# Antibody mutations at the surface of a DUF4160 protein

The target is a DUF4160 domain-containing protein from Duganella.

Target sequence: MPAILRYKGYKFFFFSNEGLPREPVHVHVQGQGGLAKIWIEPEVTAAHSSGIPAKTMRELVRFVAEHRDYFIDMWKEYFDD

Starting antibody Fv, numbered sequentially along each chain: VH: QVQLVQSGAEVKKPGSSVKVSCKASGGIDSRYTTSWVRQAPGQGLEWMGWIAPHHRIANYAQKFQGRVIITADESSNTAYMELNSLKSEDTAVYYCAKRVTRIKNTGGGKIRPRFDIWGQGTMVTVSS VL: DIVLTQTPLSLPVSLGDQASISCRSSQSLLNSNGNSFLHWYLQKPGQSPKLLIYKASNRASGVPDRFSGSGSGTDFTLKISRVEAEDLGVYFCSQDYDIPDFTFGAGTKLELK

Structure prediction before any mutation:
């Protein structure tokens, strides 16, 4: 699974979508023993989180929202959109 | 004509800093990253970091975290790499590299690799 | 980190020989669309690296068809069907699969016997 960015000790990456149809744009985050999924379309929101403090999760969501266009561009690159 | 043109060679003393520029021209998409890669004499290639100025994101290799600062001026299509606290081990040719454009109409090979084109290199010599 | 291991490190040839260079990745570079994010570069003496092959098997613009790349996932090969003088130099494989940890092979020096 390719990493697309590291931020505050967290790795941001994409999973392959095994099913059809393709899911909306999102990113996975892993680090510090925690894991999360953050939706990017239609807007940036937390989907799931485990083992990440609430404050850190808010910071990660804000970071993804601030750089939304980067994550969309990287999604298109990895999935040939 | 697609080009990356770097600033000229520098001779530096240990403990000082160097700032290398990389100006892009031609069909180069400013949304794609500009990477900095170095090569010590007789050695292989070592990635240092990248910047995507349109997206306001930079990332650095862990080895260089805290010593390297990569910046860009989007209006002049110029990226900069500054390396601080120079040591003799930092003697190397420093390259910028980036993607030119996406390849359309080639099926699954639509995107050029991140190191598609390279600047001419900037020799930085650190000696006492 | 993804480690790229090239073999051989030095490849002495005569002009006209076939040459073959291997690159092995410690992790798969294959994405879900069947693309392998492994690329080949040639660095001639005193020059910057120049792209030859991208995504394992695609020749870059202006690269002669005597260069070919093959492989997928972890094992990759660059072949030169008939070596010419302009082909001498150091060949690097590179991966951009894992963005914050881009890596290069150590290089294979193609040189005259």
């Amino acid at each position: 699974m390719p990493a697309i960015l590291r931020y505050k000790g967290y790795k941001f990456f994409f999973f392959s979508n095994e099913g059809l149809p393709r899911e909306p744009v999102h990113v996975h985050v892993q680090g510090q023993g925690g894991l999360a999924k953050i939706w990017i379309e239609p807007e940036v929101t937390a989907a799931h989180s485990s083992g990440i403090p609430a404050k850190t999760m808010r910071e990660l969501v804000r970071f993804v929202a601030e750089h939304r266009d980067y994550f969309i561009d990287m999604w298109k690159e990895y999935f040939d959109d | 004509q697609v080009q990356l043109v770097q600033s000229g060679a520098e001779v530096k003393k240990p403990g000082s800093s160097v700032k290398v520029s990389c100006k892009a021209s031609g069909g180069i998409d400013s949304r794609y990253t500009t990477s900095w890669v170095r090569q010590a004499p007789g050695q292989g290639l070592e990635w240092m970091g990248w910047i995507a100025p349109h997206h306001r994101i930079a990332n650095y290799a862990q080895k260089f975290q805290g010593r390297v600062i990569i910046t860009a001026d989007e209006s002049s299509n110029t990226a900069y790499m500054e390396l601080n606290s120079l040591k003799s081990e930092d003697t190397a040719v420093y390259y910028c590299a980036k993607r030119v454009t996406r390849i359309k109409n080639t099926g699954g090979g639509k995107i050029r690799p991140r190191f598609d084109i390279w600047g001419q290199g900037t020799m930085v010599t650190v000696s006492s | 980190d993804i480690v790229l291991t090239q073999t051989p490190l030095s490849l002495p040839v005569s002009l006209g020989d076939q040459a073959s260079i291997s690159c092995r990745s410690s992790q798969s570079l294959l994405n879900s669309n069947g693309n392998s994010f492994l690329h080949w570069y040639l660095q001639k003496p005193g020059q910057s690296p120049k792209l030859l092959i991208y995504k394992a098997s695609n020749r870059a613009s202006g690269v002669p068809d005597r260069f070919s790349g093959s492989g997928s996932g972890t094992d990759f090969t660059l072949k030169i069907s008939r070596v010419e003088a302009e082909d001498l130099g150091v060949y690097f494989c590179s991966q951009d699969y894992d963005i914050p940890d881009f890596t290069f092979g150590a290089g294979t020096k193609l040189e005259l016997k």

All structures here are computed, and every statement about binding is a prediction from the modeled interface, not a measurement.

## The target's N-terminus and helices

Light-chain D98->L, in CDR-L3, is predicted to weaken binding. The aspartate lies against target A3 and hydrogen-bonds to its backbone, whereas leucine only grazes target M1 and A3, and the pose shifts. A hydrocarbon side chain cannot make that bond, which probably explains the loss.

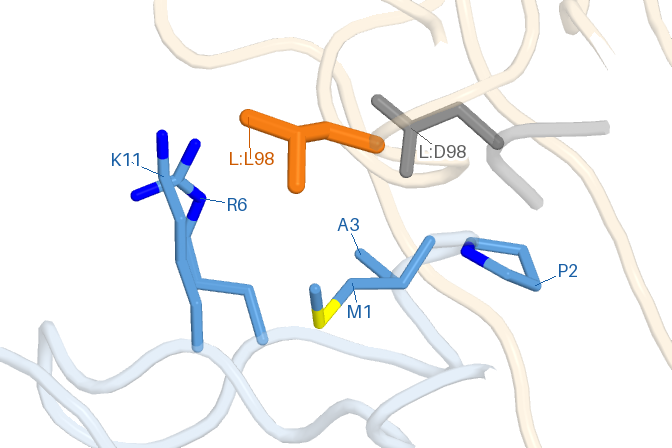
Light-chain D98->L near target M1, P2 and A3, with the old side chain gray, the new one orange and target residues blue. Throughout, dashed lines are the polar contacts of just the one model drawn; the discussion ignores those that don't recur across predictions.

Heavy-chain R56->L, in CDR-H2, comes out behind in the prediction. The arginine only brushes target E66 and H67, and leucine makes no lasting contact. Such faint contacts explain little, though a positive charge near E66 may help.

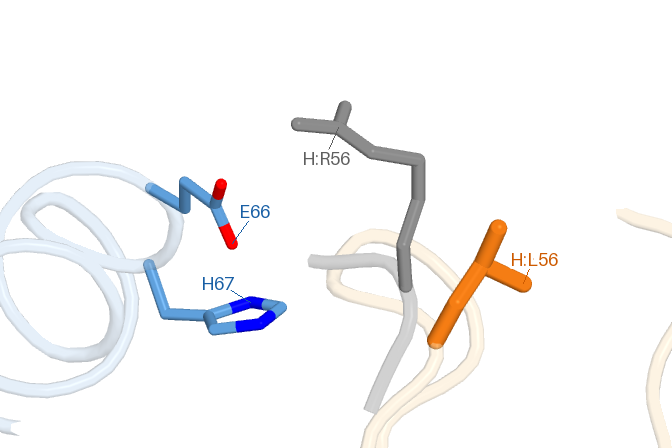
Heavy-chain R56->L near target E66 and H67.

Light-chain D96->S is predicted to bind more tightly and becomes the reference, the design that subsequent variants build on. This CDR-L3 aspartate hardly reaches target Y78, and serine has no steady contact. Any benefit is presumably indirect, perhaps from a change in loop shape or less negative charge near the target's acidic C-terminus.

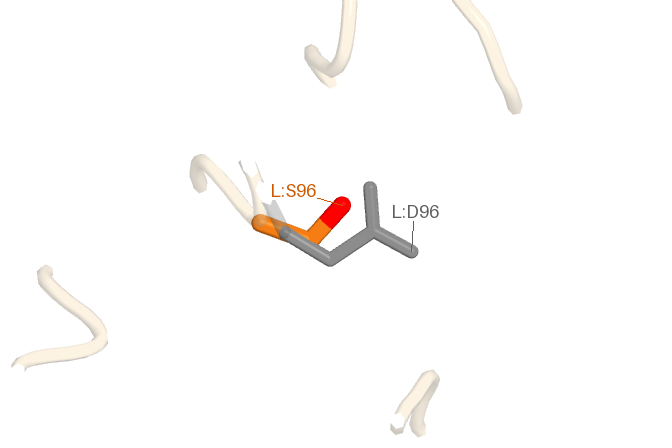
Light-chain D96->S, with no target residue close enough to be drawn.

Heavy-chain I111->L and R112->K, together with light-chain D101->W, have a strongly negative predicted effect. In CDR-H3, I111 rests on the target helix at Y70, D73 and M74, and both old residues hydrogen-bond to target E77 through their backbones. Neither replacement stays in contact. In CDR-L3, tryptophan gives up the salt bridge to target R6 and lies against target I4 and M74 in a shifted pose. Even conservative substitutions can accompany a rearranged interface, though the blame cannot be divided here.

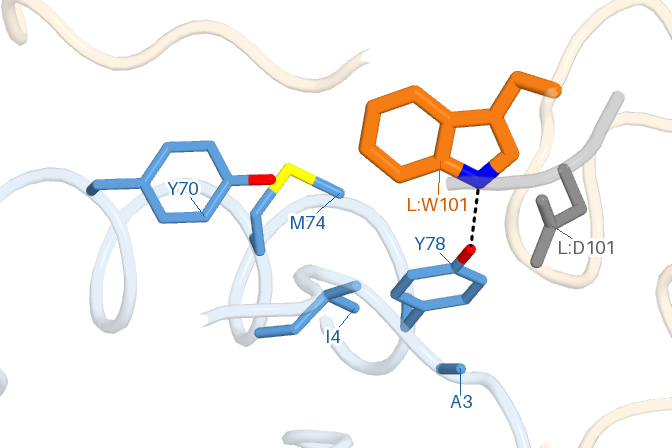
Light-chain D101->W near target I4, M74 and Y78, with the old binder laid onto the new pose.

## The target's first strand and C-terminal region

Heavy-chain N59->W is far inferior by the score. This CDR-H2 asparagine fits against target L5 and R6 and hydrogen-bonds to the R6 backbone. With tryptophan, the complex cannot be modeled confidently. A compact amide suits an exposed strand backbone, and the indole is probably too bulky.

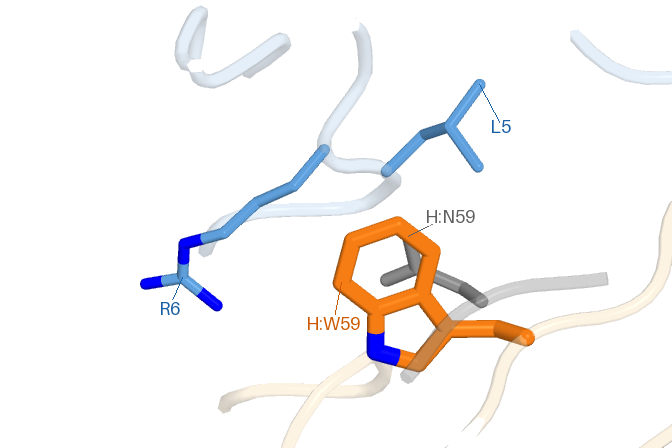
Heavy-chain N59->W beside target L5 and R6.

Combining heavy-chain W50->Y with light-chain N33->K and D101->W gives a variant predicted to bind more weakly. In CDR-H2, tyrosine replaces packing against target Y70 with a hydrogen bond. In CDR-L1, lysine loses the asparagine's bond to the target Y78 backbone and lies against target D80. Tryptophan at light-chain 101 touches target A3, R6 and K11 but cannot form the salt bridge. The new contacts apparently fail to repay the lost ones.

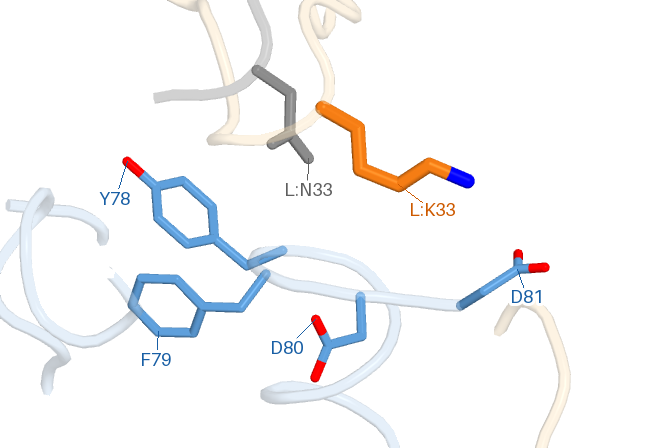
Light-chain N33->K near target Y78, F79 and D80.

Light-chain N31->A, in CDR-L1, comes out far behind in the prediction. Alanine keeps the contact with target Y78 and adds target P2, but the pose shifts. Heavy-chain I111 leaves target Y70 and D73, while light-chain K55 gains a salt bridge to target D80. In this background, the cost seems to lie in the wider rearrangement.

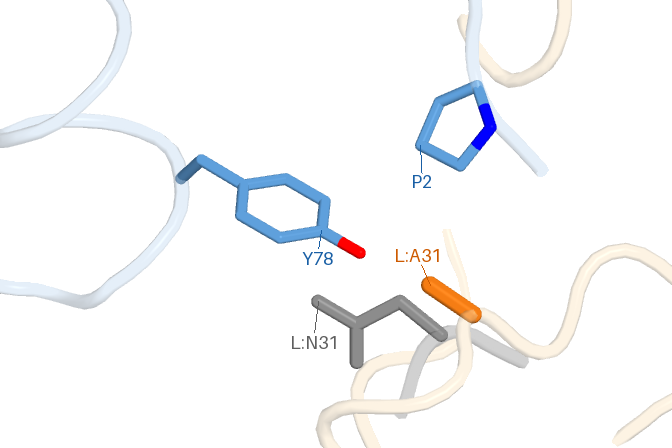
Light-chain N31->A near target P2 and Y78, with the old binder laid onto the new pose.

Next door, light-chain S32->E is predicted to weaken binding greatly. Serine only skims target S16, Y78 and F79, yet glutamate leaves the pose uncertain. The longer side chain may be hard to accommodate, and its charge may be unwelcome near target E18.

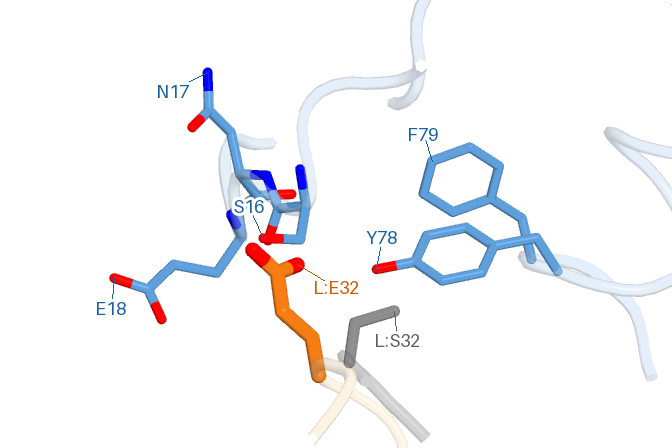
Light-chain S32->E near target S16, E18, Y78 and F79, with the variant laid onto the earlier design's pose.

Heavy-chain H55->R with light-chain S32->L and D101->G is much inferior by the score. In CDR-H2, arginine keeps the packing on target D69 and Y70 and turns a hydrogen bond with target D73 into a salt bridge, but loses the backbone bond to target H67. Leucine settles against target S16 and F79, while glycine abandons target R6. Heavy-chain N59 and Y60 also lose their bonds to R6, so a weakened hold on that strand is a plausible cause.

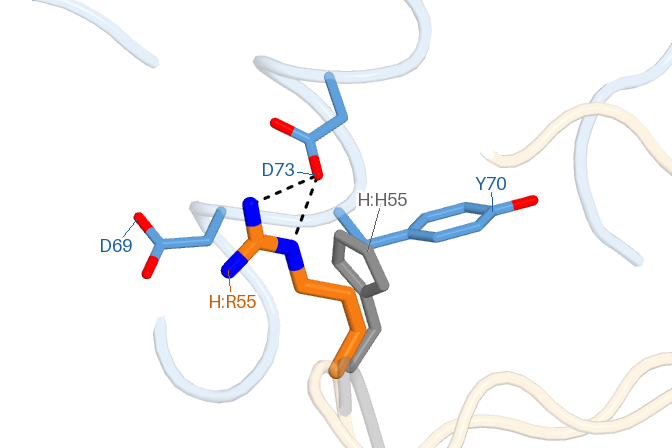
Heavy-chain H55->R beside target D69, Y70 and D73.

## The strand and the neighboring helical face

For light-chain P100->I the predicted effect is positive, and this variant becomes the reference. The CDR-L3 proline covers target A3 through R6. Isoleucine keeps A3, L5 and R6 and reaches target K11, though it loses I4 in this model. Its branched side chain may better cover the hydrocarbon stems of the arginine and lysine. The gain comes despite light-chain N31 and N33 losing contacts with target Y78.

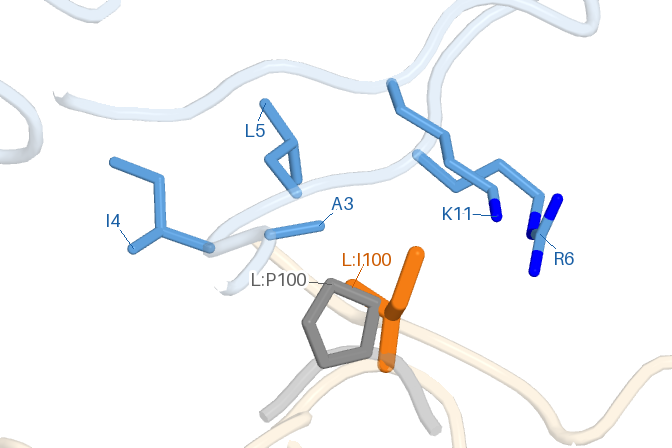
Light-chain P100->I against target A3, L5, R6 and K11.

Heavy-chain I57->Y, R99->G and I111->G together are predicted to bind much more weakly, and no reliable pose emerges. In the reference, CDR-H2 I57 nestles among target L5, F63, H67 and Y70. In CDR-H3, R99 forms a salt bridge with target E77, and I111 rests on target D73 and M74. Tyrosine could crowd the first site, while two glycines remove side chains and may loosen the loop. This variant cannot separate those effects.

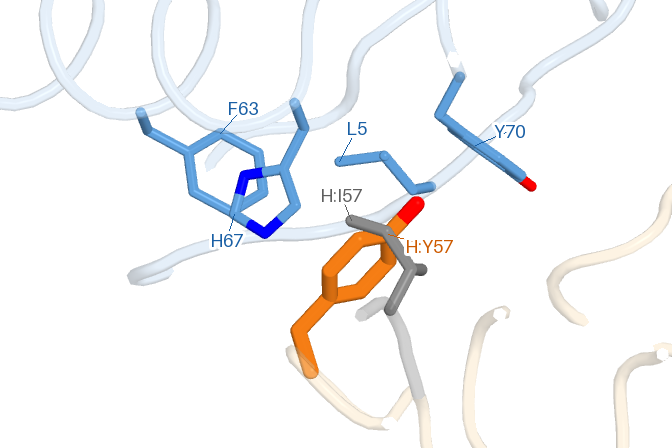
Heavy-chain I57->Y among target L5, F63, H67 and Y70.

Heavy-chain H55->Y, I57->L and I111->V come out ahead in the prediction, and all are carried into the reference. Tyrosine keeps histidine's hydrogen bonds to target H67 and D73 and extends its packing from target D69 and Y70 to D73. Leucine meets the same residues as isoleucine, and valine retains target M74 and the backbone bond to target E77, though not D73. Light-chain N31 and F37 also engage target Y78. A larger ring that still hydrogen-bonds suits this partly polar helix, but no single mutation can take the credit.

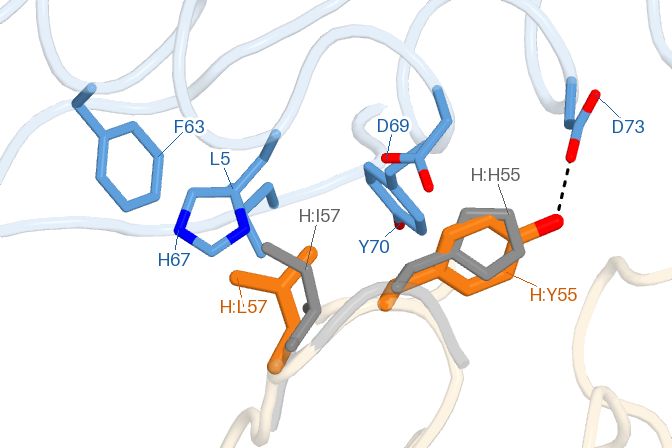
Heavy-chain H55->Y and I57->L against target L5, F63, H67, D69, Y70 and D73.

Light-chain D98->N leaves predicted binding about the same, so the reference keeps aspartate. By now that residue only grazes target A3, and asparagine lightly touches target A3 and Y78. Taken with the leucine result, this suggests that polarity matters more here than charge.

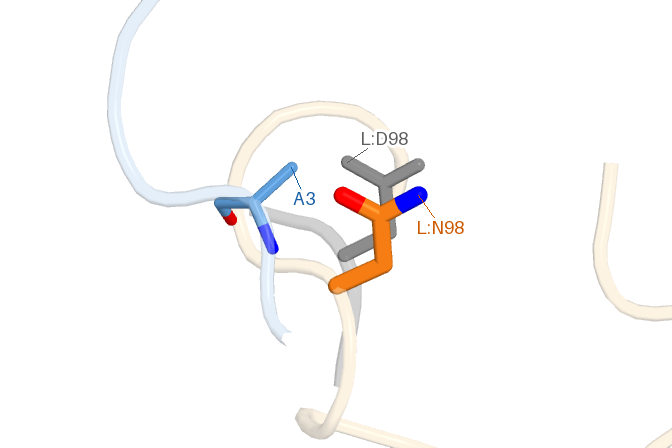
Light-chain D98->N near target A3.

Heavy-chain Y55->N and L57->F, with light-chain I100->V, are predicted to weaken binding substantially. Asparagine holds none of the tyrosine's contacts with the target helix, whereas phenylalanine keeps leucine's partners. The shorter valine gains a backbone bond to target R6 but no longer reaches target K11. Losing the ring at heavy-chain 55 is the most conspicuous change, although it is not tested alone.

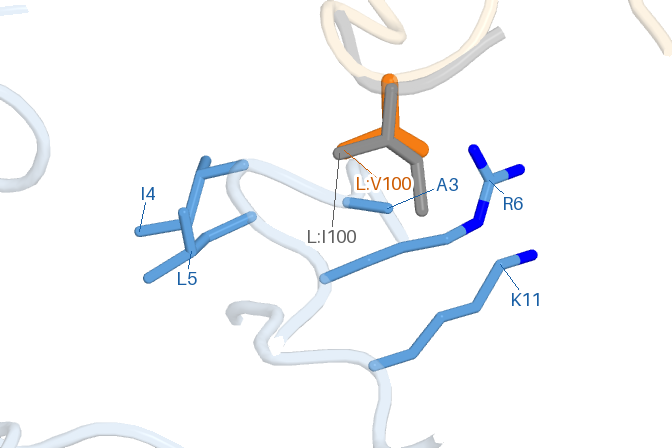
Light-chain I100->V beside target A3, L5, R6 and K11.

## The interface rim and target Y78

Heavy-chain H54->Y and I103->T, with light-chain N31->A, are predicted to strengthen binding and are all kept. Either residue at heavy-chain 54 just brushes target D69, and neither at 103 makes steady contact. Alanine trades a hydrogen bond to the target Y78 backbone for packing on that residue, while light-chain N33 gains bonds to the target E77 and Y78 backbones. The salt bridge from heavy-chain R99 to target E77 disappears. Since N31->A alone fared much worse in an earlier background, its effect seems to depend on context, and the contacts do not show which mutation drives this gain.

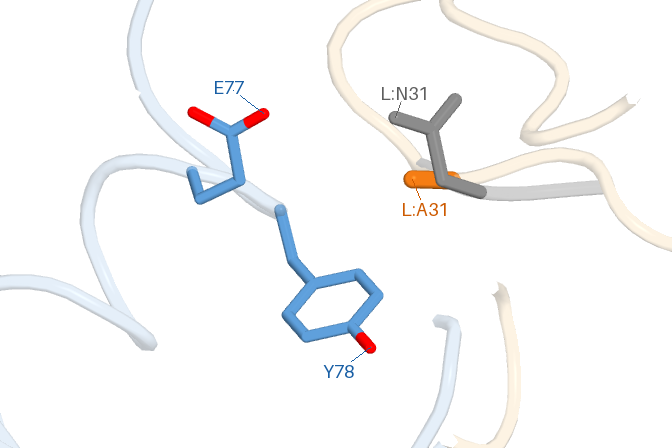
Light-chain N31->A beside target E77 and Y78.

## What the target asks of a binder

That last variant is the best overall and is far superior to the start by the score, with a confidently modeled interface. It carries heavy-chain H54->Y, H55->Y, I57->L, I103->T and I111->V, and light-chain N31->A, D96->S and P100->I.

Final sequence: VH: QVQLVQSGAEVKKPGSSVKVSCKASGGIDSRYTTSWVRQAPGQGLEWMGWIAPYYRLANYAQKFQGRVIITADESSNTAYMELNSLKSEDTAVYYCAKRVTRTKNTGGGKVRPRFDIWGQGTMVTVSS VL: DIVLTQTPLSLPVSLGDQASISCRSSQSLLASNGNSFLHWYLQKPGQSPKLLIYKASNRASGVPDRFSGSGSGTDFTLKISRVEAEDLGVYFCSQSYDIIDFTFGAGTKLELK

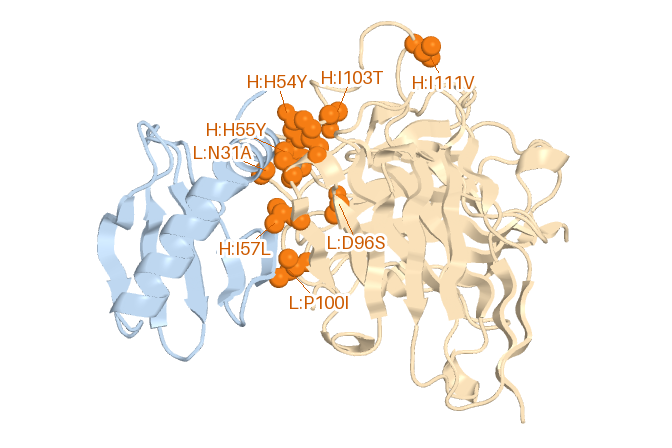
The whole final complex, with the target pale blue, the binder pale orange and side chains that differ from the start as orange spheres.

On the target's helical face, the predictions favor a hydrogen-bonding aromatic at heavy-chain 55, lying across target D69, Y70 and D73. Beside it, an aliphatic residue at heavy-chain 57 fits among target L5, F63, H67 and Y70, and heavy-chain W50 covers L5 and Y70.

Along the target's first strand, they favor a compact amide at heavy-chain 59 for the R6 backbone, a small polar residue at light-chain 98, and isoleucine at light-chain 100, reaching target K11. Light-chain I99 pairs backbone to backbone with target A3. Toward the target's C-terminus, light-chain F37 and Y97 pack against Y78, N33 bonds to exposed backbone, and K55 pairs with E77.

The predictions argue against tryptophan at heavy-chain 59, glutamate at light-chain 32, and leucine at light-chain 98 or heavy-chain 56. Replacing light-chain D101, enlarging light-chain S32 to leucine or putting an aromatic at heavy-chain 57 also looks risky, although those changes appear only in combinations.